Student: Our target is a Crp/Fnr family transcriptional regulator from Vulcanococcus limneticus: MTLDALRTVEAFTDPSCVRELQAGETLFCEGDQGERLYGLLEGAIELRSASSPALERITAGHVFGAAALATGEHRRQVTAVALEPCRLLELGREEFLFALQETPMFALALIAGLEERLEQAKACGS

The starting design is a 75-residue minibinder: DETIEELIKELKDLYEELAKKGGGKPSKIAKRMLKNPKFLEVKIEDAILAYKNEEEAKKRLRKFRKDLKEALKEA

Modelled complex:
Amino acid sequence: MTLDALRTVEAFTDPSCVRELQAGETLFCEGDQGERLYGLLEGAIELRSASSPALERITAGHVFGAAALATGEHRRQVTAVALEPCRLLELGREEFLFALQETPMFALALIAGLEERLEQAKACGS
Amino acid sequence: DETIEELIKELKDLYEELAKKGGGKPSKIAKRMLKNPKFLEVKIEDAILAYKNEEEAKKRLRKFRKDLKEALKEA
Repeated sequence: MTLDALRTVEAFTDPSCVRELQAGETLFCEGDQGERLYGLLEGAIELRSASSPALERITAGHVFGAAALATGEHRRQVTAVALEPCRLLELGREEFLFALQETPMFALALIAGLEERLEQAKACGS
Repeated sequence: DETIEELIKELKDLYEELAKKGGGKPSKIAKRMLKNPKFLEVKIEDAILAYKNEEEAKKRLRKFRKDLKEALKEA
């Protein structure tokens, strides 16, 4: 229970490589080809979709963007925009698959995080 | 007889030795992992947490030890 997804992402990335975003900056757009998942070290990200009026907020400590890595089309299903200045870790497909292979708790942590987001989306539905 | 504490100590020693050799020709993925000391910590914690079973944790730590020894032979 103490080994979360972000700690695993940190372990499988280069500690000297942190991506920074300014408030309002777009990280990726719905429909884009996606090759990375992200760990949010600082800041907040808003996820938007043309097919849904609901917005989802991702806060520091969480991992997002795995859908493009998991689906056969490798496409972003949402647009991700920084709500404030952000610092992010980036994990490519090769490193992601290696992390799943080497540290199975990563998969469990990702599933738990997705379950939490689903519960939050259901609670916000009107 | 072999304890998790003894395995962890040996893994730390092997990892330090591999880092000193500069990771000469290990796989691309192994080289990236050796650049980040958090990898060792996460591998150990994962082994302990995944099965919540001491004997399974030892099996996984012994496999990691074997992998590090093989990487050292290639360095």

How does it sit?

Tutor: The structures here are computed rather than measured, so every effect on binding is a prediction. The binder's third helix supplies most of the interface. Its Phe39 rests on target Phe12, Val42 on target Leu3 and Ala11, and Leu49 and Ala50 on target Met105. Binder Asn36, in the preceding loop, and Asp46 hydrogen-bond to the target's backbone. Binder Lys38, Lys43 and Glu45 form salt bridges with target Glu10, Glu102 and Arg7, respectively, while the second helix meets target Glu94, Glu95 and Phe98.

Student: With that as the reference, what comes of mutating binder Asn36 to Gln, Leu49 to Ile and Arg60 to Gln?

Tutor: The modelled interaction gets weaker, with no reliable placement of the binder. In the reference, Asn36 hydrogen-bonds to the backbone of target Glu10 and Thr13, Leu49 touches target Met105, and Arg60, in the fourth helix, has no lasting contact. A longer amide may misalign those bonds, but this step cannot separate the mutations.

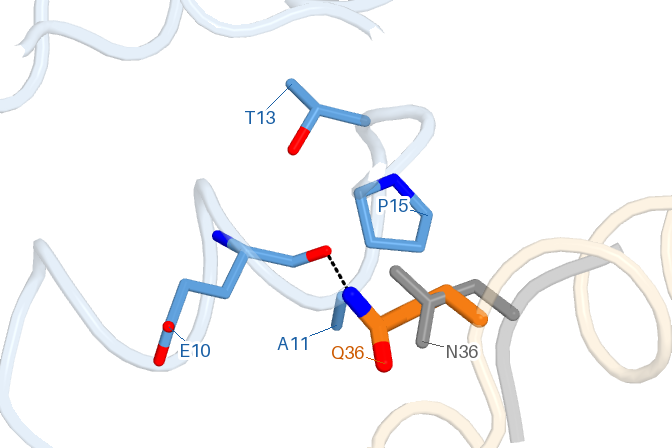
Binder Asn36 to Gln near target Glu10, Ala11, Thr13 and Pro15, with the old side chain gray, the new one orange and the target's residues blue. Only one of the repeated predictions is pictured each time, with dashes for its possible hydrogen bonds; the text goes by what most predictions agree on, which may be fewer bonds.

Student: What about Asp46 to Gly?

Tutor: It is predicted to be damaging, and the pose becomes uncertain. Asp46 lies against target Thr103, Pro104 and Met105 and hydrogen-bonds to the Met105 backbone. Glycine has no side chain for that job and may also loosen the helix.

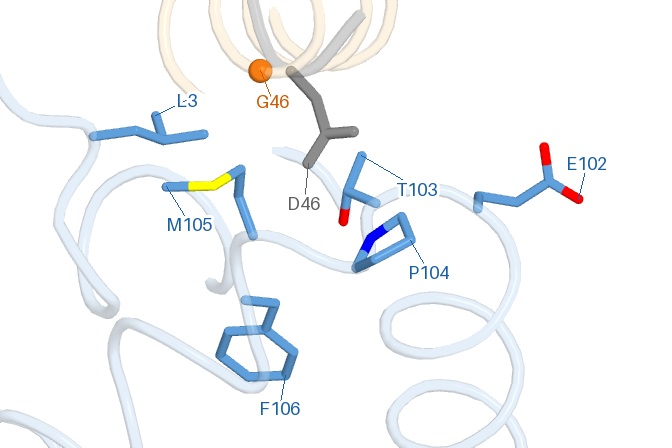
Binder Asp46 to Gly beside target Thr103, Pro104 and Met105.

Student: And Val42 to Ile?

Tutor: That is predicted to be tolerated, without improving on the reference. Isoleucine keeps target Ala11 and trades Leu3 for Arg7 and Thr103, apparently an even exchange.

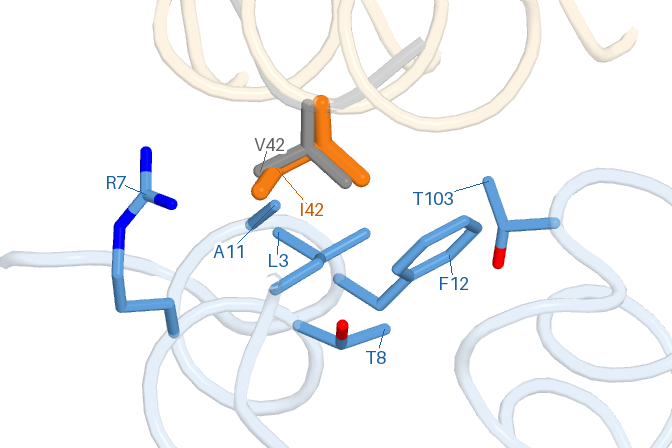
Binder Val42 to Ile among target Leu3, Arg7, Ala11 and Thr103.

Student: What does Glu45 to Gln do?

Tutor: The modelled interaction gets stronger, and this becomes the reference. The salt bridge to target Arg7 gives way to a hydrogen bond. A neutral amide may keep that partner while costing less to withdraw from water.

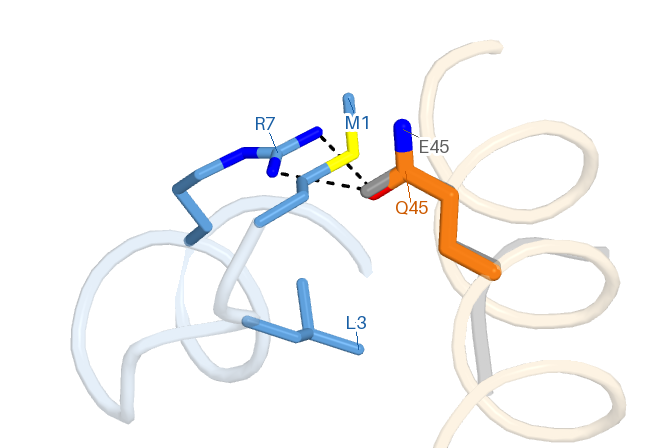
Binder Glu45 to Gln near target Met1, Leu3 and Arg7.

Student: How about Ile29 to Arg, Leu49 to Glu and Asn53 to Asp?

Tutor: Together they are predicted to be advantageous, and all three join the reference. Leu49 was lying against target Met1, Thr2 and Met105; Glu49 keeps Met105 and hydrogen-bonds to the backbone of target Leu3. Binder Gln45 also gains contact with Leu3, while Asp46 loses target Pro104. Binder positions 29, in the second helix, and 53, in a loop, have no consistent partner on either side of this step. The new hydrogen bond is thus a plausible cause, though not an isolated one.

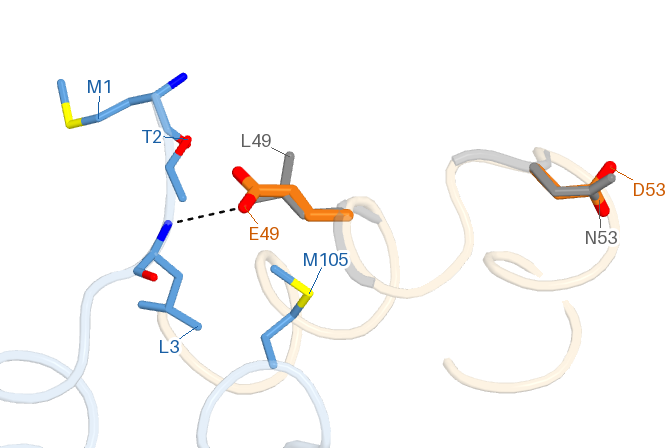
Binder Leu49 to Glu and Asn53 to Asp, with target Met1, Thr2, Leu3 and Met105.

Student: What follows from Glu17 to Lys, Gln45 to Met and Asp46 to Ser?

Tutor: The modelled interaction gets much weaker, and no dependable pose emerges. Methionine cannot reproduce Gln45's hydrogen bond to target Arg7, and serine may be too short to reach the backbone of target Met105. Glu17, in the first helix, has no regular target contact, so I suspect the other two mutations.

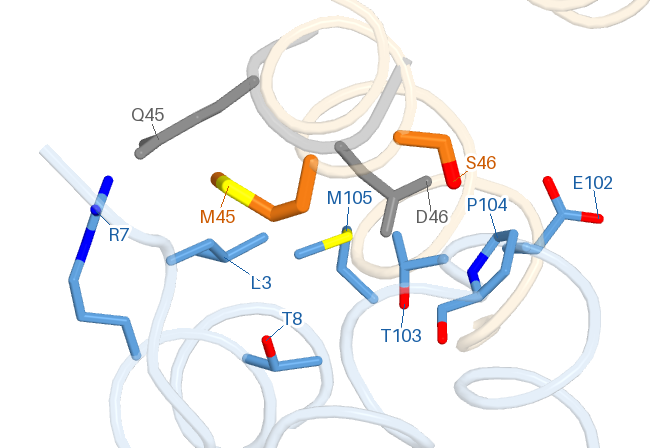
Binder Gln45 to Met and Asp46 to Ser, overlaid on the earlier pose near target Leu3, Arg7, Thr103 and Met105.

Student: What does Val42 to Ile do in the current reference?

Tutor: The modelled interaction is again about unchanged, so valine stays. Isoleucine retains target Ala11 and picks up Arg7 in place of Leu3 and Thr8.

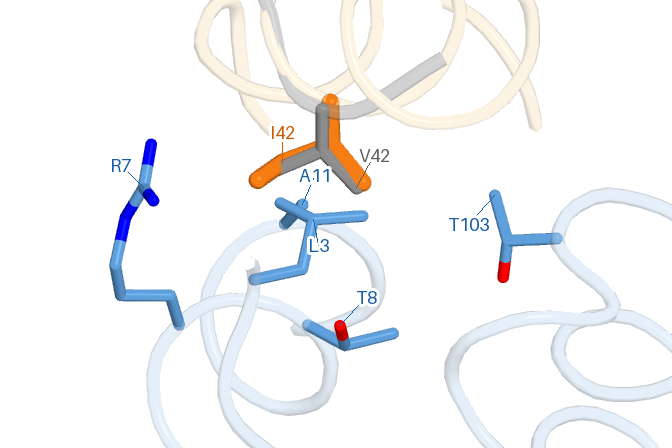
Binder Val42 to Ile beside target Leu3, Arg7, Thr8 and Ala11.

Student: And Lys43 to Asn?

Tutor: This mutation is predicted to be damaging. Lysine engages both the carboxylate and the backbone of target Glu102, whereas the shorter, neutral asparagine only grazes target Phe12, Glu102 and Thr103. Elsewhere, binder Phe39 gains target Phe98 and binder Gln45 loses target Leu3. Lost reach and charge probably explain the decline.

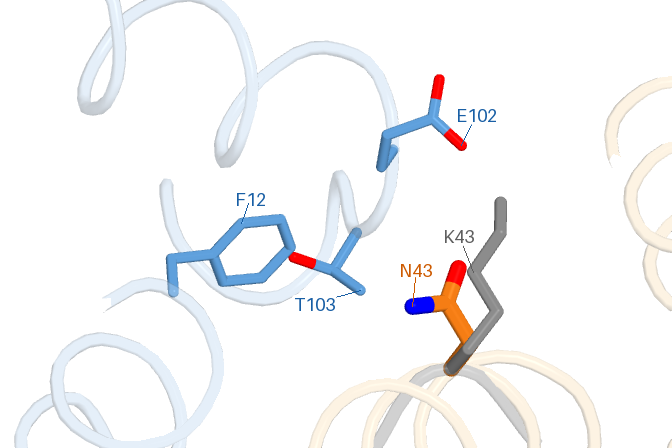
Binder Lys43 to Asn near target Phe12, Glu102 and Thr103.

Student: What happens with Asn36 to Asp?

Tutor: It is predicted to be severely damaging, leaving the binder's position unresolved. Asn36 nestles against target Ala11 and Pro15 while bonding to the nearby backbone. Aspartate has nearly the same shape, but its side chain cannot donate hydrogen bonds, and its charge may be unwelcome beside backbone carbonyls and target Glu10.

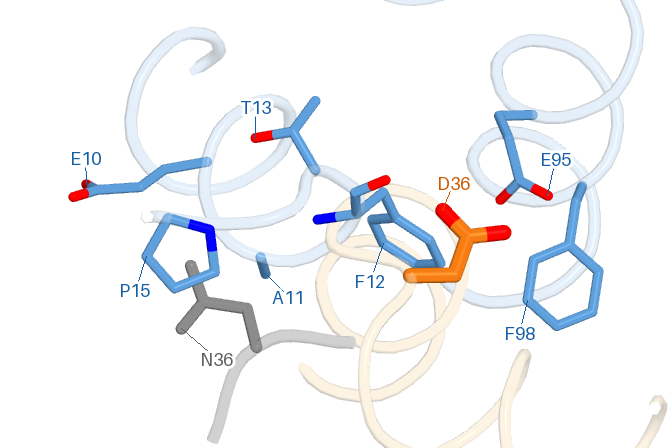
Binder Asn36 to Asp, overlaid on the earlier pose near target Glu10, Ala11, Thr13 and Pro15.

Student: How does Arg32 to Thr fare?

Tutor: The modelled interaction gets far weaker, and the binder shifts. From the second helix, Arg32 lies against target Glu95 and Phe98 and forms a salt bridge with Glu95. Threonine retains only Phe98. Short and branched near the backbone, it may cover this patch poorly and suit the helix less well.

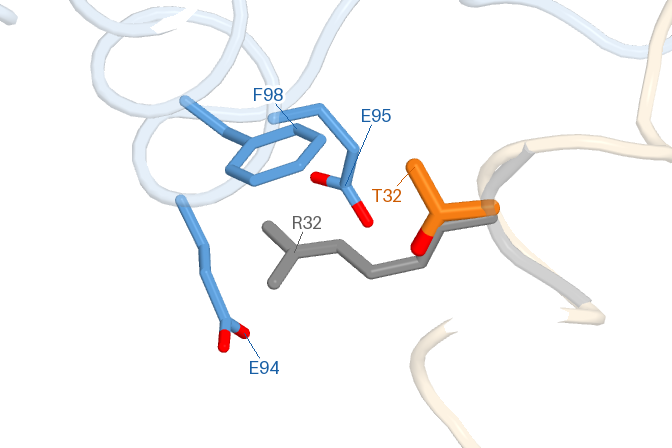
Binder Arg32 to Thr beside target Glu94, Glu95 and Phe98.

Student: Suppose a step combines Phe39 to Ala, Lys43 to Arg and Ala50 to Leu?

Tutor: The combination is predicted to be tolerated, and the reference stands. Position 39 exchanges target Phe12 for Ala11. Arg43 keeps the salt bridge to target Glu102, loses the backbone bond, and leans on target Phe12 and Thr103. Leu50 reaches target Pro104 as well as Met105, while binder Glu49 loses its backbone bond. Gains may be offsetting losses.

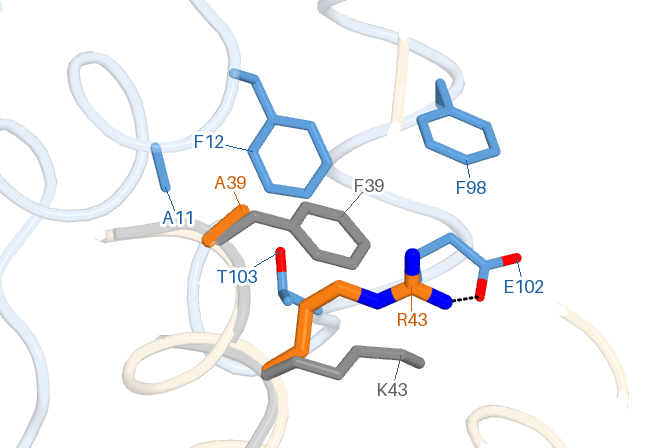
Binder Lys43 to Arg and Phe39 to Ala, with target Ala11, Phe12, Glu102 and Thr103.

Student: What about Glu41 to Tyr?

Tutor: The modelled interaction gets much weaker, with no trustworthy pose. In the reference, this third-helix glutamate forms a salt bridge with target Arg7. Tyrosine removes the charge and adds bulk, and either could be responsible.

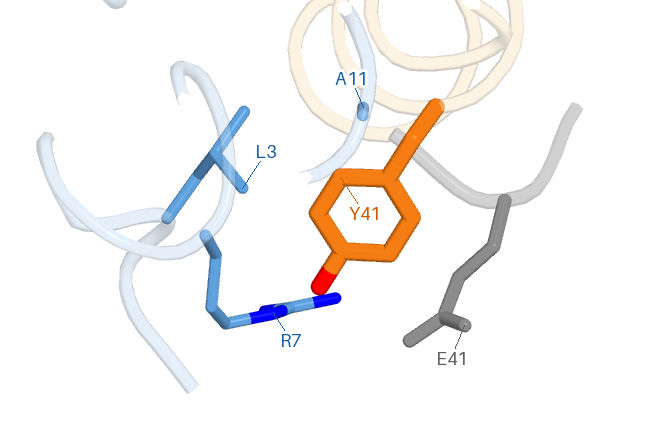
Binder Glu41 to Tyr, overlaid on the earlier pose near target Leu3, Arg7 and Ala11.

Student: And Gln45 to Arg, Asp46 to Ser and Glu49 to Arg?

Tutor: That step is predicted to be highly damaging, and the binder cannot be placed reliably. The original side chains hydrogen-bond to target Arg7 and the backbones of Met105 and Leu3, respectively. Arginine side chains cannot accept such bonds and may repel Arg7, while serine may fall short. Each mutation's share is unknown.

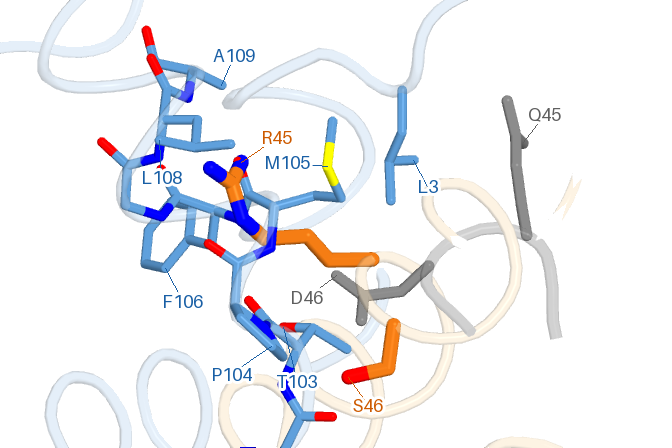
Binder Gln45 to Arg and Asp46 to Ser, overlaid on the earlier pose near target Leu3, Thr103, Pro104 and Met105.

Student: What is the effect of Lys38 to Met?

Tutor: The modelled interaction holds roughly level, and lysine stays. Methionine gives up the salt bridge but still lies against target Glu10 and Ala11, suggesting that the charge is dispensable here.

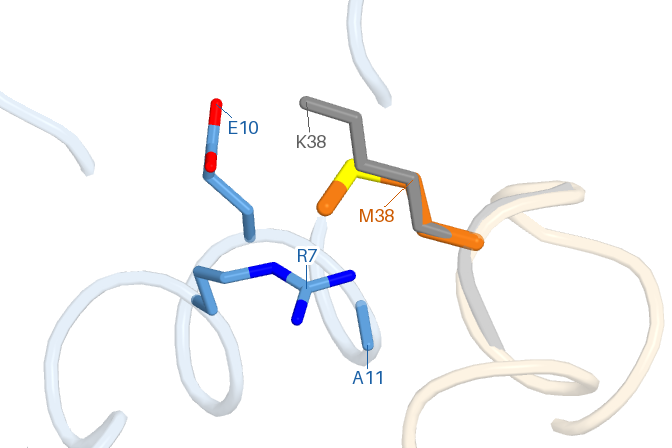
Binder Lys38 to Met near target Arg7, Glu10 and Ala11.

Student: How about Glu49 to Phe?

Tutor: The modelled interaction gets far weaker, and the pose is unsettled. Phenylalanine cannot make glutamate's hydrogen bond to the backbone of target Leu3. The earlier leucine also lacks that bond yet allows a defined pose, so the rigid ring may additionally fit badly beside target Met105.

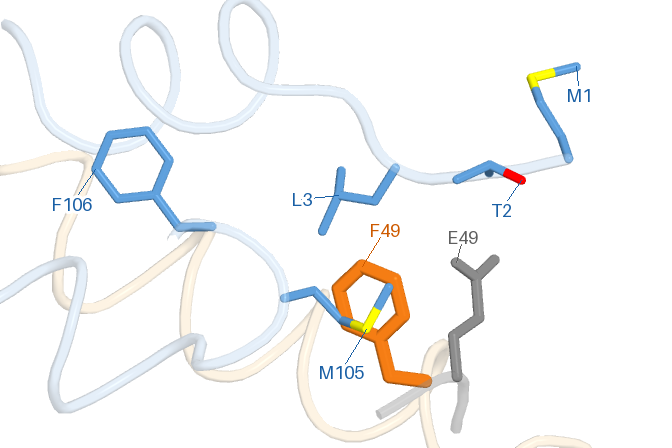
Binder Glu49 to Phe, overlaid on the earlier pose near target Met1, Thr2, Leu3 and Met105.

Student: What comes of Val42 to Leu, Ala50 to Thr and Arg60 to Val?

Tutor: They are predicted to be very damaging together. Leu42 leaves target Leu3 and adds Arg7, Phe12 and Thr103. Thr50 still touches target Met105, and Val60 loses arginine's faint contact with target Pro104. Binder Glu49 loses its backbone bond, but that also happens in an earlier, tolerated step. The contacts do not clearly explain so large a drop.

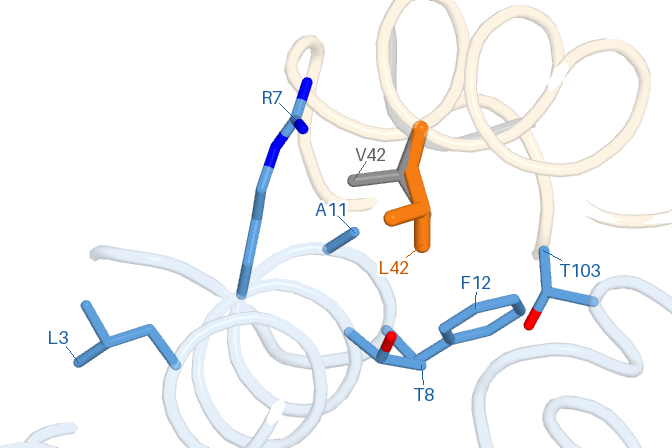
Binder Val42 to Leu among target Leu3, Arg7, Thr8, Ala11, Phe12 and Thr103.

Student: And Arg32 to Met, Asp46 to Asn and Arg60 to Ala?

Tutor: This set is predicted to be tolerated, leaving the reference in place. Met32 loses the salt bridge but covers target Glu94, Glu95 and Phe98, and binder Lys28 gains packing against Glu94. Ala60 has no persistent contact. Asn46 preserves aspartate's contacts, including the bond to the backbone of target Met105, so a well-placed oxygen may matter more there than charge.

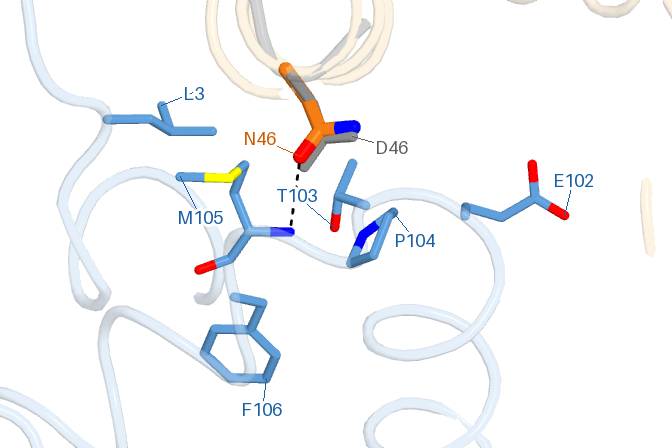
Binder Asp46 to Asn beside target Thr103, Pro104 and Met105.

Student: What does Lys38 to Phe do?

Tutor: The modelled interaction gets weaker. The ring touches target Arg7 and Ala11 but leaves Glu10. Since methionine manages without the salt bridge, the likelier cost is losing a flexible chain that lies along Glu10.

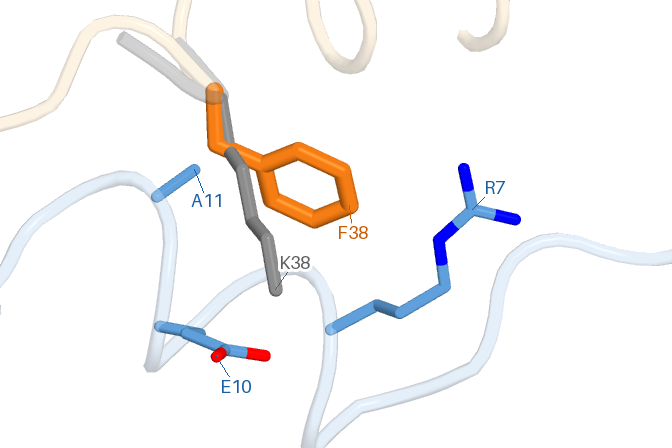
Binder Lys38 to Phe near target Arg7, Glu10 and Ala11.

Student: And Arg32 to Met alone?

Tutor: It is predicted to be advantageous and becomes the reference. Methionine gives up target Glu95, keeps Phe98 and gains Glu94. Binder Met33 now reaches Phe98 too, and Asp46 regains target Pro104. A long, flexible, nonpolar chain seems to suit this aromatic patch. It also suggests that Asp46 to Asn, Arg60 to Ala or both cancel this benefit in the combined step.

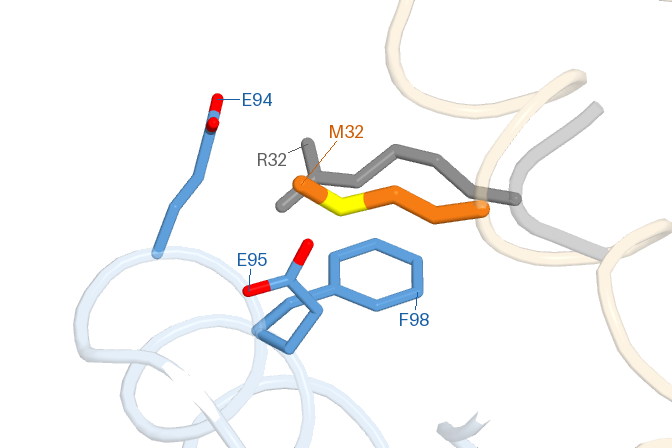
Binder Arg32 to Met beside target Glu94, Glu95 and Phe98.

Student: Which design comes out best overall?

Tutor: The one carrying Ile29 to Arg, Arg32 to Met, Glu45 to Gln, Leu49 to Glu and Asn53 to Asp: DETIEELIKELKDLYEELAKKGGGKPSKRAKMMLKNPKFLEVKIQDAIEAYKDEEEAKKRLRKFRKDLKEALKEA

Its modelled interaction is far stronger than the starting design's, and its interface is predicted with confidence. Here binder Arg29 rests on target Phe98 and forms a salt bridge with target Glu102, while binder Lys35 pairs with target Glu95.

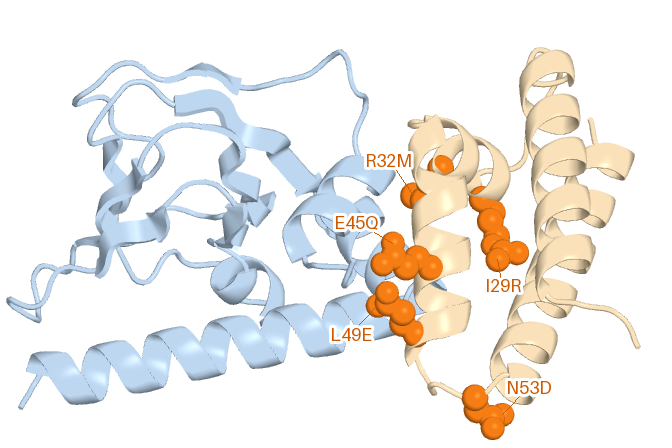
The whole final complex, with the target pale blue, the binder pale orange and side chains that differ from the start as orange spheres.

Student: So what does this target want from a binder?

Tutor: The predictions favor polar side chains matched to its exposed backbone: binder Asn36 for target Glu10 and Thr13, Asp46 for target Met105, and probably Glu49 for target Leu3. They also favor binder Glu41 and a neutral Gln45 near target Arg7, and a long, positive side chain at binder position 43 facing target Glu102. For packing, they prefer methionine at binder position 32 against target Phe98, flexible lysine or methionine at 38, and valine or isoleucine at 42.

On the binder, they argue against threonine at 32, aspartate at 36, asparagine at 43, glycine at 46, and the aromatic rings tried at 38, 41 and 49. Leucine at 42, serine at 46 and arginine at 45 or 49 also look risky, though that evidence comes only from combined mutations.